The starting design is an antibody Fv that sits, mainly by its VH loops, on a largely hydrophobic face of a mycobacterial base excision DNA repair protein of the HhH-GPD family. Every structure and binding effect described here is computed, and none has been measured.

Target: MWPAGEPDGNELLRRLKGLPGFGEQKARIFLALLGKQYGVTPKGWQVAAGEFGQPGTYLSVADIVDAGSLGQVRSHKRQRKAAAKAEGKAPT

Starting design: VH: QVQLQQSGTELKKPGASVKISCKATGYKFLISFMEWIKQRPGHGLEWIGEILPLFGSINYNENFKGKATFTANTSSNTVYMQLSSLTSEDSAVYYCARRDLFGPMDYWGQGTLVTVSA VL: DIVMTQSQKFMSTSVGDRVSVTCKASQNVGYDLAWYQEKPGQSPKTLIYSATSRFSGVPDRFTGSASGTDFTLTITNVQSEDLAEYFCQQYHSSSKTFGGGTKLEIK

Numbering runs sequentially along each chain. Antibody residues carry a VH or VL label, and unlabelled residues belong to the target.

In CDR-H3, VH Phe102 lies against the helical residues Leu12, Arg15 and Leu16 and the loop residue Leu19, while VH Leu101 touches Leu19 and Phe30. From CDR-H2, VH Leu52, Leu54 and Phe55 cover Phe22, Lys26, Ile29, Phe30, Leu33 and Val61. From CDR-H1, VH Ile31 meets Phe30 and Tyr38, VH Lys28 meets Tyr38, and VH Phe33 meets Leu19. VH Asn59 and VL Ser94 rest on Pro20. This design is the initial baseline.

The first mutant is VL Phe55 to Ala, and against the target it is predicted to perform on a par with the baseline. Neither side chain makes a lasting target contact from this CDR-L2 position, so removing the ring presumably costs the interface little. The mutation is not kept.

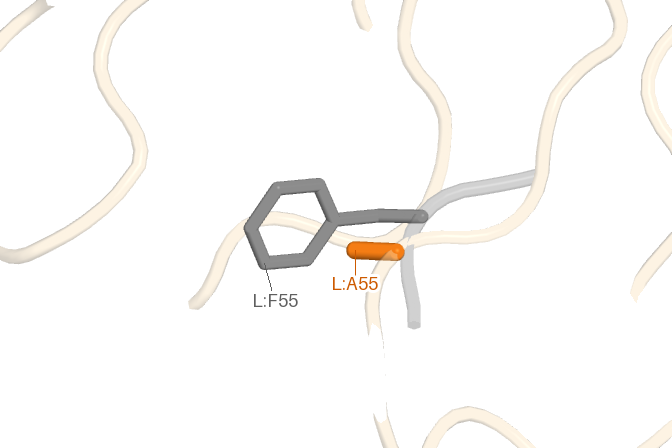
VL Phe55 to Ala, with no target residue near enough to draw; close-ups show the old side chain in gray, the new in orange and target residues in blue. The close-ups each come from a single predicted structure, whose polar contacts are dashed; a bond that most other predictions lack is treated as absent in the text.

Assuming the binder acquires VH Ser57 to Leu, the complex is expected to be more stable. The serine in CDR-H2 only grazes Lys26, whereas leucine lies against Gly21 and Phe22. The larger, nonpolar side chain probably covers loop surface that serine leaves open. This mutant becomes the baseline.

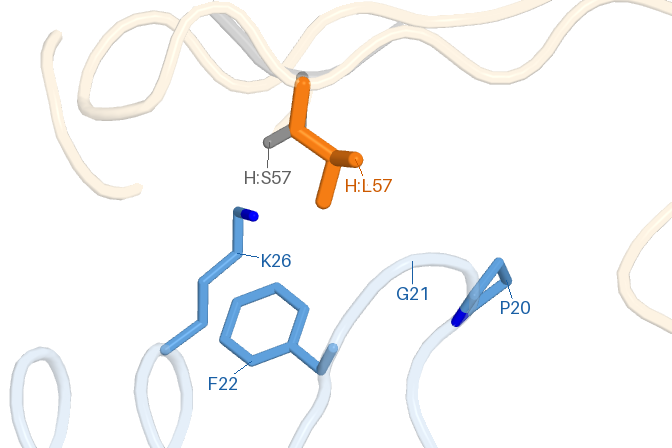
VH Ser57 to Leu, with target Pro20, Gly21, Phe22 and Lys26.

The mutant combining VH Leu57 to Asn, VH Gly103 to Arg and VL His92 to Tyr looks, in the prediction, like a worse binder than the baseline. VH Asn57 stays on Phe22 and hydrogen bonds to the Pro20 backbone. VH Arg103 just brushes Pro3, VL position 92 engages the target with neither side chain, and VH Leu101 loses Leu19. The cost cannot be assigned to any one mutation, and none is kept.

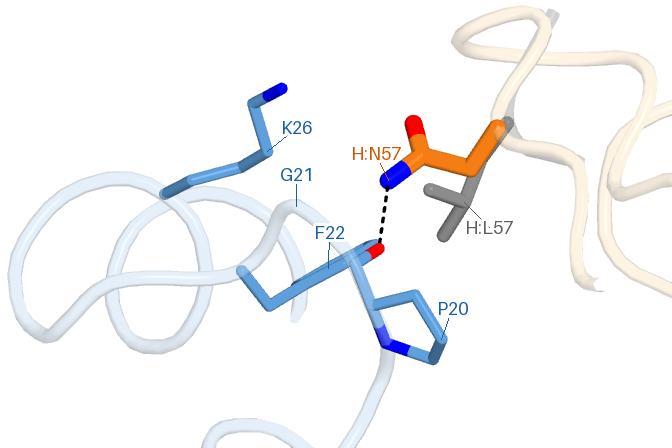
VH Leu57 to Asn, with the old binder laid onto the new pose, beside target Pro20, Gly21, Phe22 and Lys26.

The model says VH Phe55 to Pro weakens the interface. Phenylalanine spans Phe22, Lys26, Ile29 and Phe30; proline retains only Lys26 and Phe30, and the neighbouring VH Leu54 loses Phe30. Proline is probably too short to cover this patch, and its constrained backbone may also disturb CDR-H2. VH Phe55 stays.

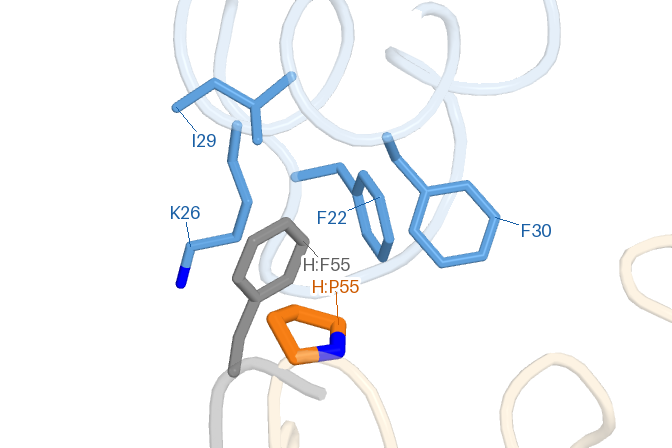
VH Phe55 to Pro, with target Phe22, Lys26, Ile29 and Phe30.

With VH Lys28 to Arg, predicted binding is about level with the baseline. Lysine lies against Tyr38, while arginine merely skims it. Both are long and positively charged, and this CDR-H1 contact seems tolerant of the exchange. The baseline is unchanged.

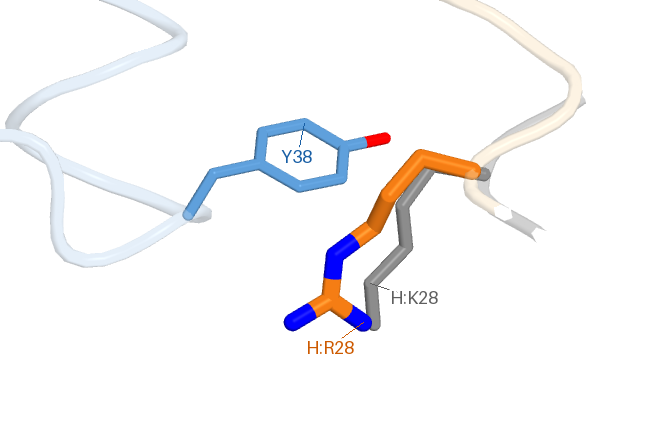
VH Lys28 to Arg, with target Tyr38.

If the binder takes VH Ile31 to Val, VH Leu57 to Asn and VH Gly103 to Arg together, the modelled complex is less stable. Valine keeps the contacts with Phe30 and Tyr38, and VH Asn57 touches Phe22 and bonds to the backbone of Pro20 and Gly21. VH Arg103 makes only glancing contact with Met1 and Pro3, and VH Leu101 again loses Leu19. The new hydrogen bonds are apparently not enough to offset what this combination gives up, and it is dropped.

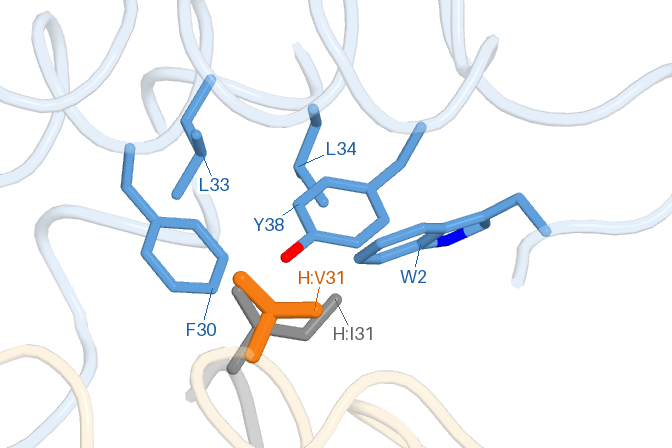
VH Ile31 to Val, with target Trp2, Phe30, Leu33, Leu34 and Tyr38.

The mutant with VH Leu57 to Asn, VH Asp100 to Phe and VH Gly103 to Arg looks like a better binder in the model. In CDR-H3, aspartate hardly reaches Trp2, while phenylalanine settles on Val40. VH Arg103 now lies on Pro3 and hydrogen bonds to the Met1 backbone, and VH Asn57 touches Phe22 and bonds to the Pro20 backbone. VH Ile31 gains Leu34, although VH Leu101 loses Leu19 and Phe30.

The same asparagine and arginine appeared in two losing combinations, which points toward VH Phe100: an aromatic ring should suit a valine surface better than a carboxylate does. It is not tested alone, however, so that remains an inference. All three mutations enter the baseline.

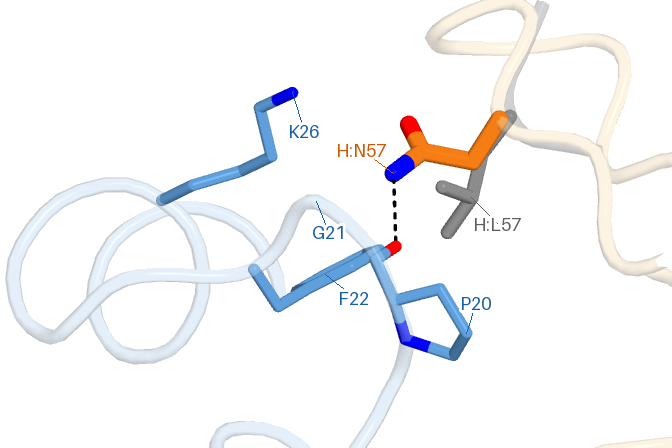
VH Leu57 to Asn, with the old binder laid onto the new pose, near target Pro20, Gly21, Phe22 and Lys26.

VH Leu54 to Gln strengthens the interface, according to the model. Leucine touches Phe30 and Leu33, and glutamine keeps only Leu33, so these contacts do not explain the gain. The mutation is carried forward. In this new baseline, VH Asn57 hydrogen bonds to Lys26 as well as to the Pro20 and Gly21 backbone, and VH Arg103 forms a salt bridge with Glu6.

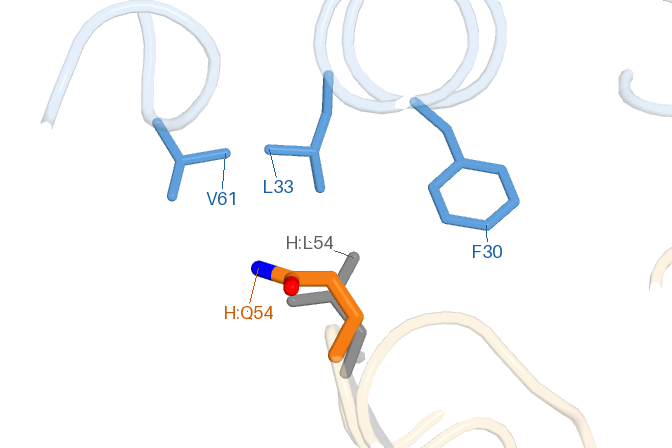
VH Leu54 to Gln, with target Phe30, Leu33 and Val61.

Against the target, the VH Asn57 to Ser form is predicted to do about as well as the baseline. Serine gives up the hydrogen bonds and only brushes Phe22 and Lys26. Those bonds may be worth little overall, perhaps because water can satisfy the same groups. VH Asn57 is retained.

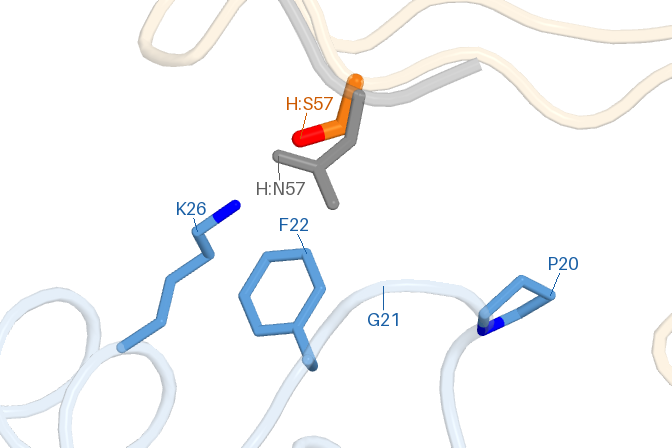
VH Asn57 to Ser, with target Pro20, Gly21, Phe22 and Lys26.

Given VH Phe102 to Ile, the complex is expected to be less stable. Isoleucine keeps Leu12 and Arg15 and picks up Pro7, but loses Leu16 and Leu19. VH Leu101 gains Phe30 and Leu34 without making up the difference. Hydrophobicity alone seems insufficient here, and the reach and flat shape of the ring probably matter. The mutation is dropped.

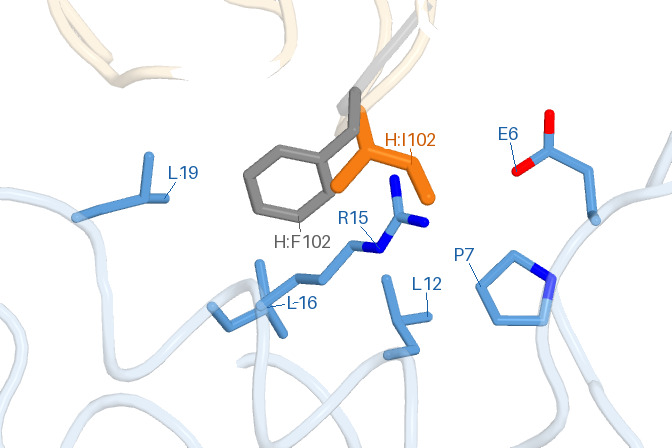
VH Phe102 to Ile, with target Glu6, Pro7, Leu12, Arg15, Leu16 and Leu19.

The VH Ile31 to Met mutant looks like a worse binder by prediction. Methionine keeps Phe30, Leu34 and Tyr38 and adds Leu33, while across the interface VL Ser94 loses Pro20. The local contacts do not account for the result, though a longer, more flexible side chain might shift how the Fv sits. VH Ile31 stays.

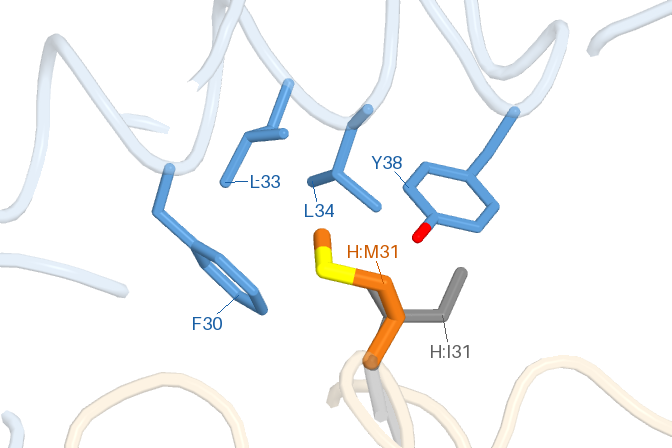
VH Ile31 to Met, with target Phe30, Leu33, Leu34 and Tyr38.

The model says VH Phe102 to Tyr greatly weakens the interface. The ring keeps Leu12 and Arg15 but leaves Leu16 and Leu19 for Trp2, Glu6 and Pro7, and hydrogen bonds to Glu6. VL Ser94 also loses Pro20. The hydroxyl is probably unwelcome among the leucines, and the new bond appears a poor exchange for that packing. The baseline stands.

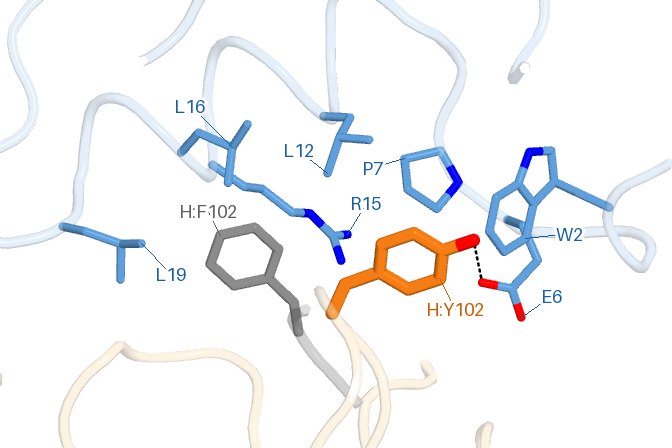
VH Phe102 to Tyr, with target Trp2, Glu6, Pro7, Leu12, Arg15, Leu16 and Leu19.

The VH Phe102 to Asn form is predicted to perform far worse than the baseline. The small, polar side chain retains only Arg15 and abandons the leucines. Contacts gained elsewhere, by VH Phe55 with Ile29, VH Leu101 with Phe30 and VH Arg103 with Pro3, do not rescue it. Every replacement tried here loses Leu16 and Leu19, which suggests that covering them is central. VH Phe102 is kept.

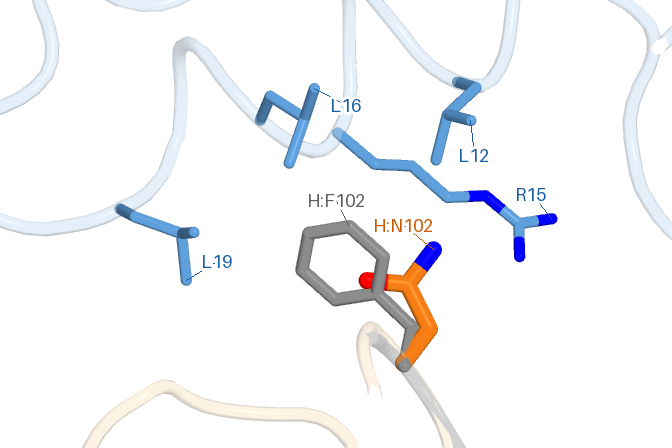
VH Phe102 to Asn, with target Leu12, Arg15, Leu16 and Leu19.

Should the binder acquire VH Gln54 to Val, VH Asn57 to Ser and VH Arg103 to Gly, the computed complex is less stable. Valine adds Phe30 and Val61 to the Leu33 contact, and nearby hydrophobic packing grows, but serine loses the hydrogen bonds and glycine loses the Glu6 salt bridge. Since the serine is about neutral alone, the cost more likely comes from VH position 54, VH position 103 or the combination. None is adopted.

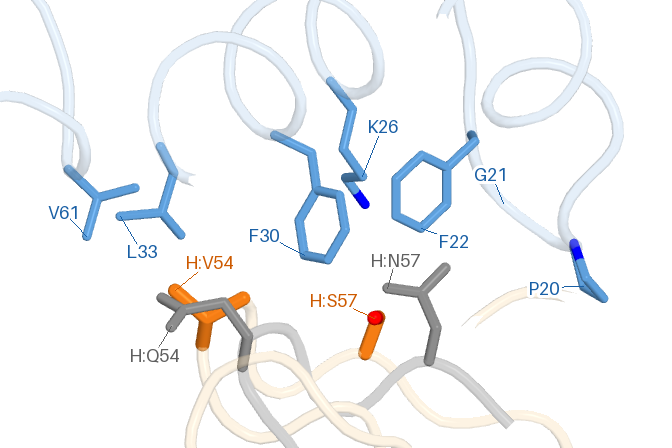
VH Gln54 to Val and VH Asn57 to Ser, with target Pro20, Gly21, Phe22, Lys26, Phe30, Leu33 and Val61.

The mutant carrying VH Leu30 to Ile, VH Phe102 to Tyr and VL Ser94 to Arg looks like a far worse binder in the model. VH position 30 still just skims Tyr38, and VL position 94 still rests on Pro20. The tyrosine again leaves Leu16 and Leu19 and bonds to Glu6, while VH Asn57 loses its bond to Gly21. The tyrosine's large penalty on its own could explain the result, so little can be said of the other mutations. All are dropped.

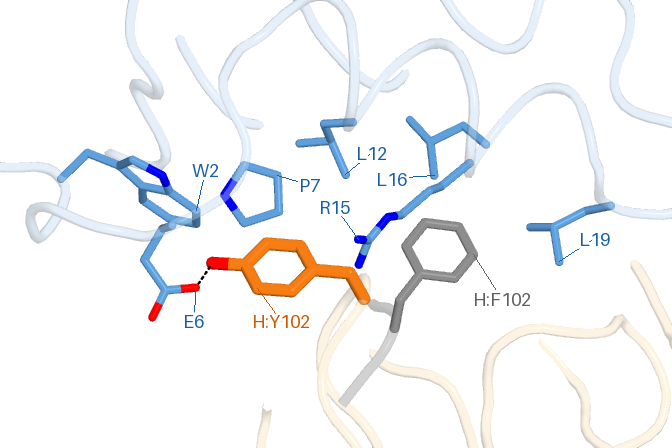
VH Phe102 to Tyr, with target Trp2, Glu6, Pro7, Leu12, Arg15, Leu16 and Leu19.

Together, VH Ile31 to Ser, VH Asn57 to Arg and VH Phe100 to Leu greatly weaken the predicted interface. The mutant cannot be placed reliably on the target, so its contacts are unknown. It shrinks the side chains that meet Phe30, Leu34, Tyr38 and Val40, and may put a positive charge near Lys26, but these effects cannot be separated. The baseline is unchanged.

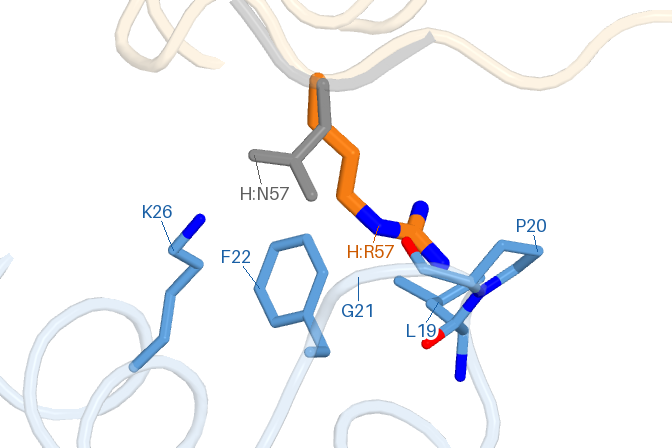
VH Asn57 to Arg, with the mutant laid onto the earlier design's pose, beside target Leu19, Pro20, Gly21, Phe22 and Lys26.

The best design overall differs from the start by VH Leu54 to Gln, VH Ser57 to Asn, VH Asp100 to Phe and VH Gly103 to Arg. It is predicted to bind far better than the start, with a confidently modelled interface.

Final design: VH: QVQLQQSGTELKKPGASVKISCKATGYKFLISFMEWIKQRPGHGLEWIGEILPQFGNINYNENFKGKATFTANTSSNTVYMQLSSLTSEDSAVYYCARRFLFRPMDYWGQGTLVTVSA VL: DIVMTQSQKFMSTSVGDRVSVTCKASQNVGYDLAWYQEKPGQSPKTLIYSATSRFSGVPDRFTGSASGTDFTLTITNVQSEDLAEYFCQQYHSSSKTFGGGTKLEIK

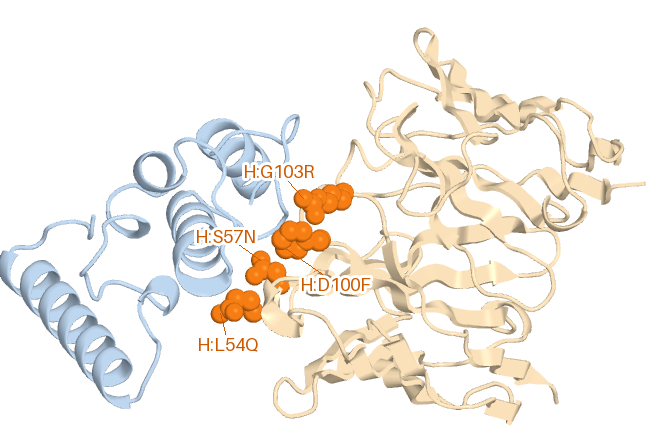
The whole final complex, with the target in pale blue, the binder in pale orange and the side chains that differ from the start as orange spheres.

For this target, the predictions favor a hydrophobic centre supplied by VH. The clearest requirement is phenylalanine at VH 102, covering Leu12, Arg15, Leu16 and Leu19. They also favor phenylalanine at VH 55 over Phe22, Lys26 and Phe30, and isoleucine at VH 31 against Phe30, Leu34 and Tyr38. Phenylalanine at VH 100 on Val40 and arginine at VH 103 by Glu6 are supported only in combination. Glutamine is preferred to leucine at VH 54, beside Leu33. VH 57 is more permissive: leucine beats serine in the starting design, while asparagine and serine are about level later.

The predictions argue against tyrosine, asparagine or isoleucine at VH 102, proline at VH 55 and methionine at VH 31, and against trading away packing on the target's leucines for a hydrogen bond.